Antibody variants against a phage tail assembly protein

Our target sequence comes from a Bacillota phage tail assembly protein: MNAHIADPNVLDARKPEDAPAADPNTEDQEDLILRFKKPYSFEGETYTEVDLSGLEDLSAADLCKVGKMVKKIDGVDPIAEMSLPYAIFMAARVTGKPLEFFQQLPAREAIKLKNLVAGFLYGGDGEE

Our starting antibody Fv is: VH: QVQLVQSGAEVKKPGASVKVSCKASGYDFTSYYMHWVRQAPGQGLEWVGWIHRRYDYTFYAQKFRGRVTMTRDTSISTAYMELSRLRSDDTAVYYCARNSRPSPSPGDGFDPWGRGTLVTVSS VL: QAVLTQPPSVSGAPGQRVTISCTGSSSDDGLGEDVHWYQQLPGTAPKLLIYEDNKRPSGVPDRFSGSKSGTSASLAITGLQAEDEADYYCQSYFITENVIVFGGGTQLTVL

A model of the two together, with the target as the first chain:
């Protein structure tokens, strides 16, 4: 595998042998990686996961910018931080992937994305 | 002191490839997006693409997809841009530019900039 | 298609105030996110002049200021000096197209 990605729309899709099929000595660590149940194809490339750990580096200003953009683009002002559109914009923001990458996810994977982002924002009741 | 030092000027023929380097110093290389921006003689600034701060994945302006490849070697804090199948209208100064902050988003301002690498494509 | 439009040129006499506009297309998200401004002196790389609409990096005089309203952003230069003669670019990130866009640039002439 080359040391770089040739296609601009591709995450670093790893070969199956690079995928974490089993991590020896790794406890169940809650992480911010969206792992696909089946490989996801987008624009001719295949992905097994998307790393959203960049969520940890967002500031309050970033959250406000995302909320503003969701309202501006979708024209809806719900409880934005729990919404699928908000999660999509958050994921695009921290990964640099186009919105379409997340908008075209299979429905179950999109809900997993929403829950991951909402859980990050609101799931701190376990005493951090 | 934060610096971006680019490789020297290149003269190429149409159909060739060029690879420009950008060596970073004075900061945590893997905390910042790196962008490439070009400027043809007498023209404005044109964004070419970025490489993500945490991973080696990239996103390119549509005009360059299929011809540009951006890579990096984190062990020597160096970013690279390679442009293939060169045409005369690829003649430009090519800049590397860092996001101004260690942000998860590519949307911050660019600071600093490299001094630029002139690539001349002539038959 | 995300576009930022600037006037091709502006001019002013020493001591005067000039403004340079940056207008987003009316497509999806106007000016994108934050607007940044760059000064490019002849023969040099661009330099960050204003970031996040209206903030100045250390070392930039307060006679440079930025503002944003609706789909338009503006760079104002007061107390115009000969050394301000340069090209000025606005820039933003458009998440809907996942692109960085520069305005076409404005050549400032100091008369």
């Amino acid at each position: 595998m080359n040391a770089h990605i040739a296609d601009p729309n591709v995450l670093d899709a790893r070969k199956p042998e690079d995928a974490p099929a089993a991590d020896p000595n790794t406890e169940d660590q809650e992480d911010l990686i969206l792992r696909f149940k089946k490989p996801y194809s987008f624009e001719g490339e295949t992905y097994t996961e998307v790393d959203l750990s960049g969520l940890e580096d967002l500031s309050a200003a970033d959250l406000c910018k995302v909320g503003k953009m969701v309202k501006k683009i979708d024209g809806v002002d719900p409880i934005a931080e729990m919404s699928l559109p908000y999660a999509i914009f958050m994921a695009a923001r921290v990964t640099g992937k186009p919105l379409e990458f997340f908008q075209q996810l299979p429905a179950r994977e999109a809900i997993k994305l929403k829950n991951l982002v909402a859980g990050f924002l609101y799931g701190g009741d376990g005493e951090e | 002191q934060v610096q971006l030092v680019q490789s020297g000027a290149e003269v190429k023929k149409p159909g060739a490839s060029v690879k420009v380097s950008c060596k970073a110093s004075g900061y945590d290389f893997t905390s910042y997006y790196m962008h490439w921006v070009r400027q043809a003689p007498g023209q404005g600034l044109e964004w070419v693409g970025w490489i993500h701060r945490r991973y080696d994945y990239t996103f390119y302006a549509q005009k360059f997809r299929g011809r540009v490849t951006m890579t990096r070697d984190t062990s020597i804090s160096t970013a690279y841009m390679e442009l293939s199948r060169l045409r005369s209208d690829d003649t430009a100064v090519y800049y590397c530019a860092r996001n101004s902050r260690p942000s998860p988003s590519p949307g911050d301002g660019f600071d600093p900039w490299g001094r630029g690498t002139l690539v001349t494509v002539s038959s | 298609q995300a576009v930022l439009t600037q006037p091709p040129s502006v001019s002013g006499a020493p001591g005067q105030r000039v403004t340079i506009s940056c207008t987003g297309s009316s497509s999806d998200d106007g000016l994108g996110e934050d607007v940044h401004w760059y000064q490019q002196l002849p023969g040099t790389a661009p330099k960050l002049l204003i970031y996040e609409d209206n903030k100045r990096p250390s070392g930039v005089p307060d006679r440079f200021s930025g503002s944003k309203s609706g789909t338009s952003a503006s760079l104002a230069i007061t107390g115009l000096q000969a050394e301000d003669e340069a090209d000025y670019y606005c820039q933003s990130y458009f998440i809907t197209e996942n692109v960085i866009v520069f305005g076409g640039g404005t050549q400032l002439t100091v008369l």

The site spans helical target residues, including D57, K65, K72, F89 and R93 to T95, along with D51 on a strand and the loop from G96 to P98. Antibody residues are marked heavy or light and numbered sequentially along each chain. All structures and binding outcomes here are computed, not measured. The starting design is our current lead.

1. How would you characterise the impact of light D29M on the bound state? It is predicted to be greatly destabilised. This CDR-L1 aspartate hydrogen-bonds through its backbone to target K72, and with methionine the complex has no reliable arrangement. Methionine has the same backbone, so that bond alone does not explain the loss.

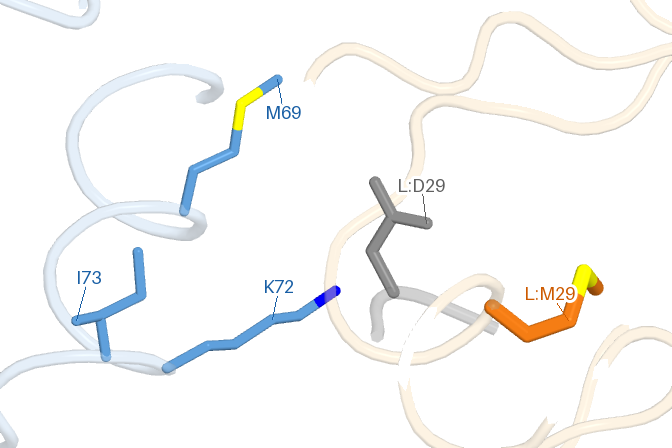
Light D29M is shown with the old side chain gray, the new one orange, and target M69, K72 and I73 blue. Dashes in these pictures mark polar contacts in a single prediction; the text follows the consensus of the predictions, so the two can differ.

2. If the current lead acquired light D29F, which way would binding move? Sharply downward, the prediction says. Again the antibody cannot be placed with confidence. Since both a flexible and an aromatic hydrophobe fare badly, the small, charged aspartate may help shape the loop.

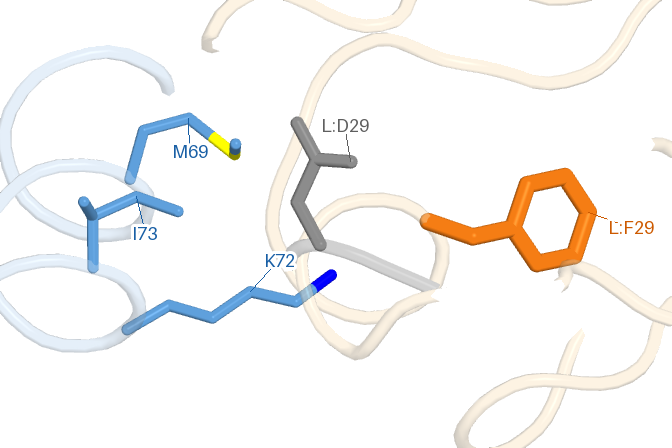
Light D29F is laid onto the earlier pose beside target M69, K72 and I73.

3. If light N98F were adopted, would it be worth keeping? No, predicted binding declines. The CDR-L3 asparagine hydrogen-bonds to the backbone of target G96 and rests against P98. Phenylalanine touches target G96, K97 and P98 but cannot make that bond, and heavy F59 loses contact with target P98. New contacts from light E52 to target K65 and light T96 to target L99 apparently do not compensate.

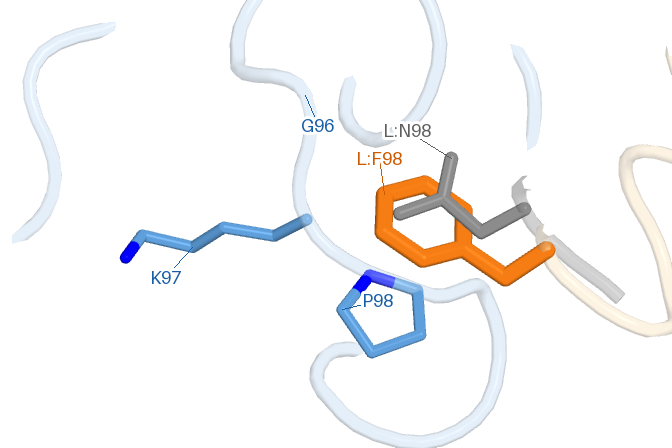
Light N98F appears with target G96, K97 and P98.

4. Does light T96I raise, lower or preserve binding? It lowers predicted binding greatly. Threonine in CDR-L3 lies against target I73, whereas the isoleucine design finds no dependable fit. The lost hydroxyl or added bulk may matter, but the contacts cannot tell us.

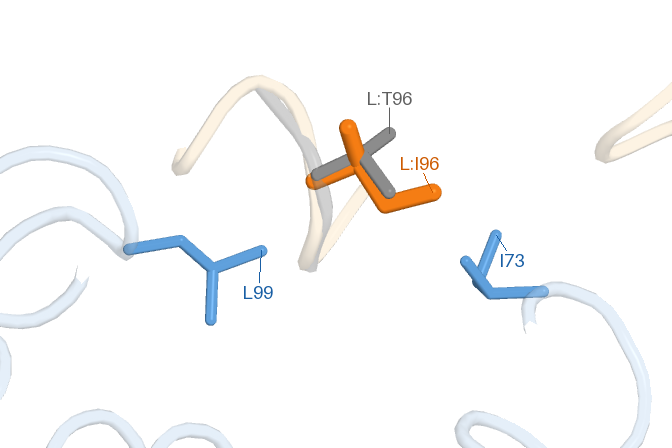
Light T96I appears with target I73 and L99.

5. What does heavy S105D do to the bound state? It strongly destabilises the modelled complex. This CDR-H3 serine sits against target R93, so you might expect aspartate to form a salt bridge, yet no convincing pose emerges. Perhaps this spot needs a small, neutral side chain.

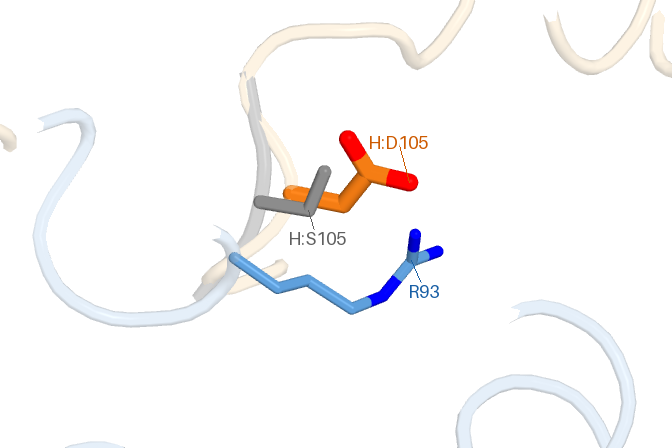
Heavy S105D is laid onto the earlier pose beside target R93.

6. Suppose the current lead acquires heavy Y55T: where does binding go? Upward, by prediction, and this design becomes the current lead. The CDR-H2 tyrosine lies against target D51 and hydrogen-bonds to it. Threonine only grazes that residue, but heavy Y57 gains contact with target G96. A smaller side chain may let the loop settle better.

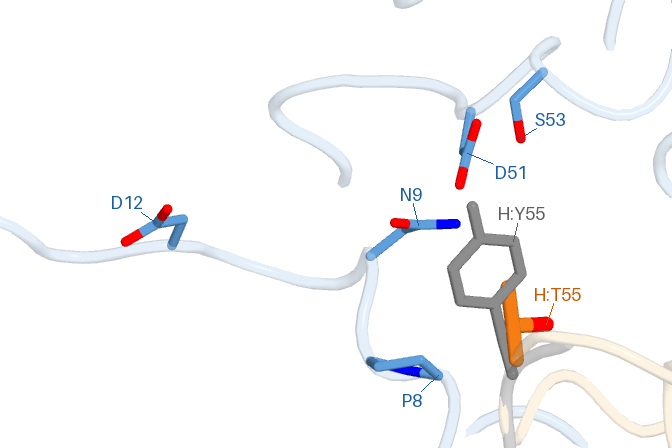
Heavy Y55T appears with target P8, N9, D12, D51 and S53.

7. Would light D34P be worth adopting? No, predicted binding falls steeply. The CDR-L1 aspartate forms a salt bridge with target K65, and with proline the antibody's placement becomes uncertain. Proline both removes the charge and constrains the backbone, and either could be responsible.

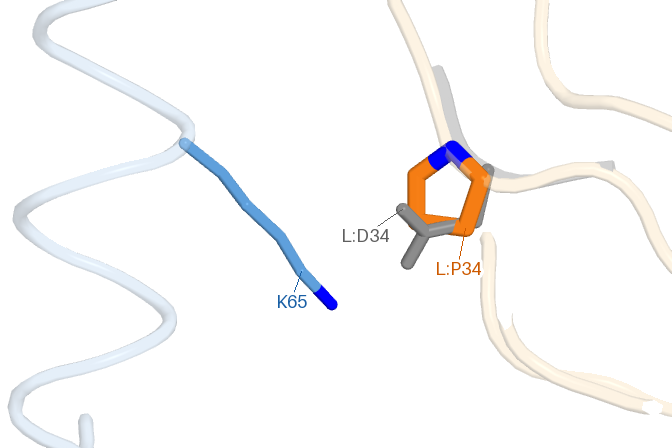
Light D34P is laid onto the earlier pose beside target K65.

8. Is binding raised, lowered or preserved by heavy P104A? It is predicted to be lowered. This CDR-H3 proline nestles among target G54, D57, L58 and V94. Alanine keeps the others but no longer reaches G54, suggesting that the ring fills the space better and perhaps steadies the loop.

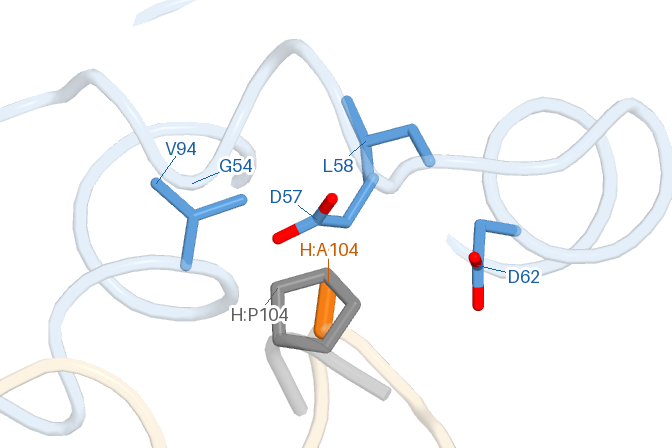
Heavy P104A appears with target G54, D57, L58, D62 and V94.

9. How does the bound state respond to heavy R101Y? Its computed stability is about the same. In the current lead, this CDR-H3 arginine forms a salt bridge with target D62 but also sits near the positive K65. Tyrosine makes no lasting target contact, so losing an attraction and a repulsion may roughly cancel. Arginine stays.

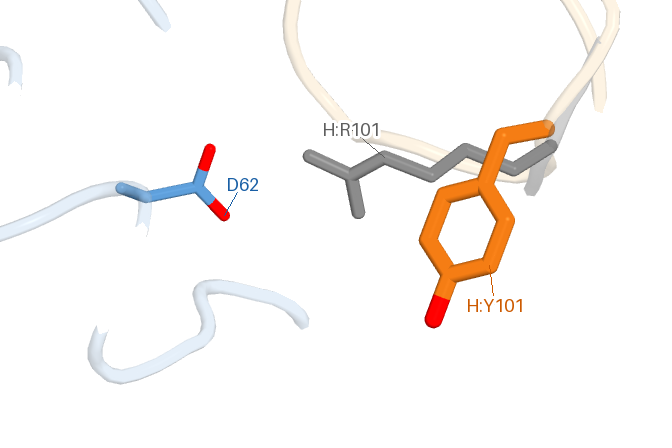
Heavy R101Y appears with target D62.

10. Were the current lead to acquire heavy Y57L, which way would binding move? Far downward, we predict. The CDR-H2 tyrosine lies against target H4, G96 and K97, while the leucine design yields no trustworthy pose. A broad aromatic ring plausibly covers this surface better than a shorter, branched chain.

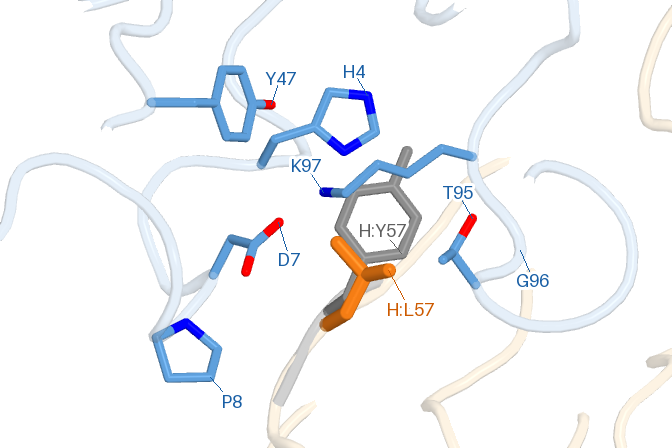
Heavy Y57L is laid onto the earlier pose near target residues including H4, T95, G96 and K97.

11. Would light Y93W earn its place? Yes, predicted binding improves, and it joins heavy Y55T in the current lead. The CDR-L3 tyrosine has no consistent target contact, but tryptophan reaches target R93. Its larger ring probably offers arginine a useful surface. Meanwhile, light E33 trades contact with target M69 for K65.

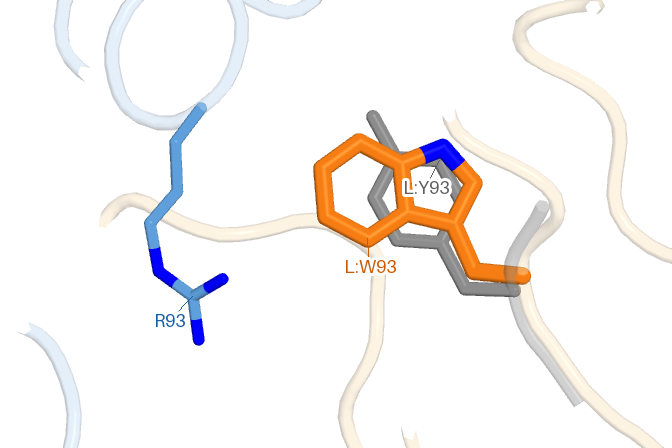
Light Y93W appears with target R93.

12. Does light G32D raise, lower or preserve binding? It raises predicted binding and is carried forward. The CDR-L1 glycine scarcely meets target K72, whereas aspartate forms a salt bridge with it and rests against M69. The pose shifts, and heavy S105 gains a hydrogen bond to the backbone of target R93. Light D29, E33 and I95 lose their respective contacts with target K72, K65 and L99, losses that the new interactions seem to outweigh.

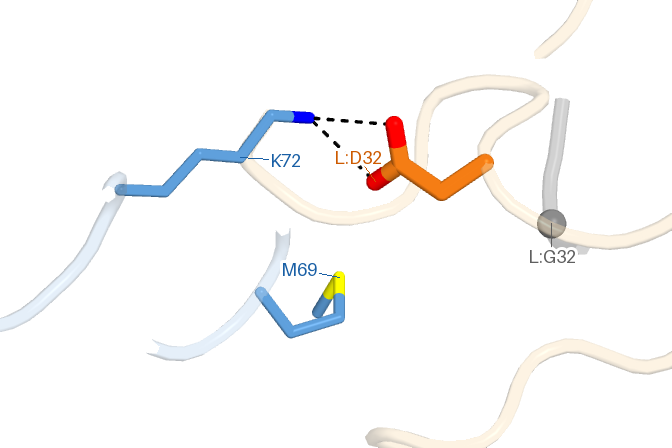
Light G32D appears with target M69 and K72, the old binder laid onto the new pose.

13. How would you describe the effect of light I95E on the bound state? It is predicted to be destabilised. The CDR-L3 isoleucine touches target F89. Glutamate keeps that contact and adds a salt bridge to target R93, but heavy S105 loses its bond to that arginine's backbone. This loss, or the cost of placing charge against a hydrophobic ring, may outweigh the bridge.

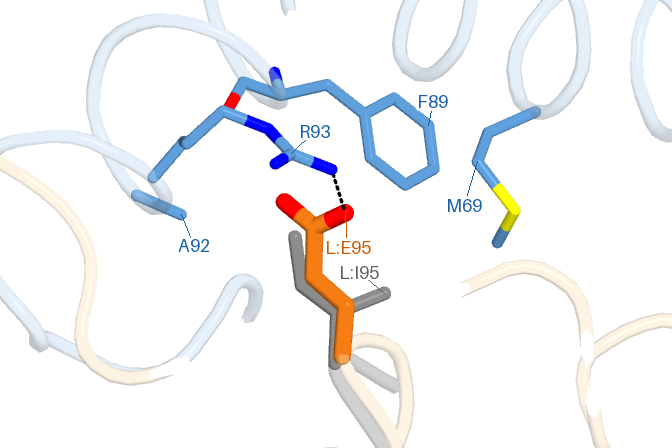
Light I95E appears with target M69, F89, A92 and R93.

14. Imagine the current lead with heavy T58V: where does binding move? Probably nowhere, as the prediction stays about flat. Neither residue holds a steady target contact at this CDR-H2 position, and their similar shapes may make the exchange easy. Threonine stays.

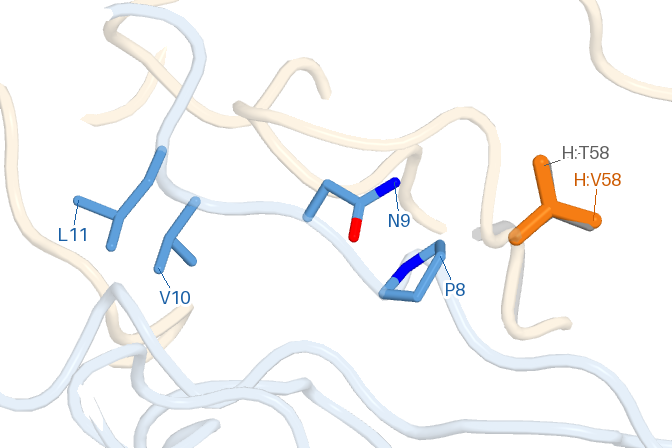
Heavy T58V appears with target P8, N9, V10 and L11.

15. If heavy R54K were adopted, would it be worth keeping? Not especially, since predicted binding barely changes. In CDR-H2, both arginine and lysine form a salt bridge with target D51 and a hydrogen bond to S53, so either long, positive side chain seems to serve. Arginine stays.

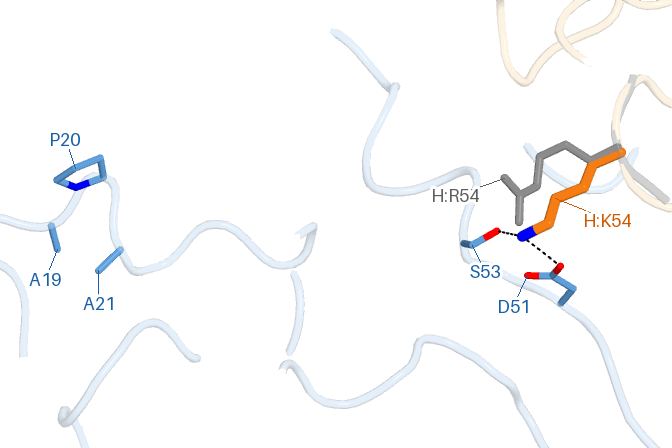
Heavy R54K appears with target A19, P20, A21, D51 and S53.

The best design of the series carries heavy Y55T, light Y93W and light G32D. Its interface is confidently modelled, and it is predicted to bind far better than the start.

Its sequence is: VH: QVQLVQSGAEVKKPGASVKVSCKASGYDFTSYYMHWVRQAPGQGLEWVGWIHRRTDYTFYAQKFRGRVTMTRDTSISTAYMELSRLRSDDTAVYYCARNSRPSPSPGDGFDPWGRGTLVTVSS VL: QAVLTQPPSVSGAPGQRVTISCTGSSSDDGLDEDVHWYQQLPGTAPKLLIYEDNKRPSGVPDRFSGSKSGTSASLAITGLQAEDEADYYCQSWFITENVIVFGGGTQLTVL

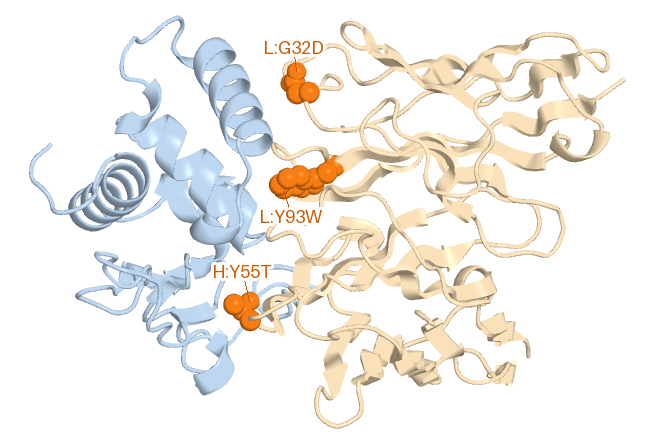
The whole final complex shows the target in pale blue, the antibody in pale orange, and side chains that differ from the start as orange spheres.

So what does this target want? The predictions favor acidic residues at light 32, 33 and 34, facing target K72, R93 and K65 respectively, and basic residues at heavy 53 and 54, facing target D57 and D51. Aromatic heavy W50, Y57 and F59 cover the target loop from G96 to P98, while heavy H52, heavy S105 and light N98 hydrogen-bond to the target backbone. The predictions also prefer proline at heavy 104, the smaller threonine at heavy 55, tryptophan at light 93 against target R93, and isoleucine at light 95 against target F89.

They argue against larger hydrophobes in place of polar light D29, T96 and N98, proline at light 34, and leucine at heavy 57. A nearby opposite charge is also too little to go on: acidic residues at heavy 105 and light 95 lower predicted binding even with target R93 close at hand.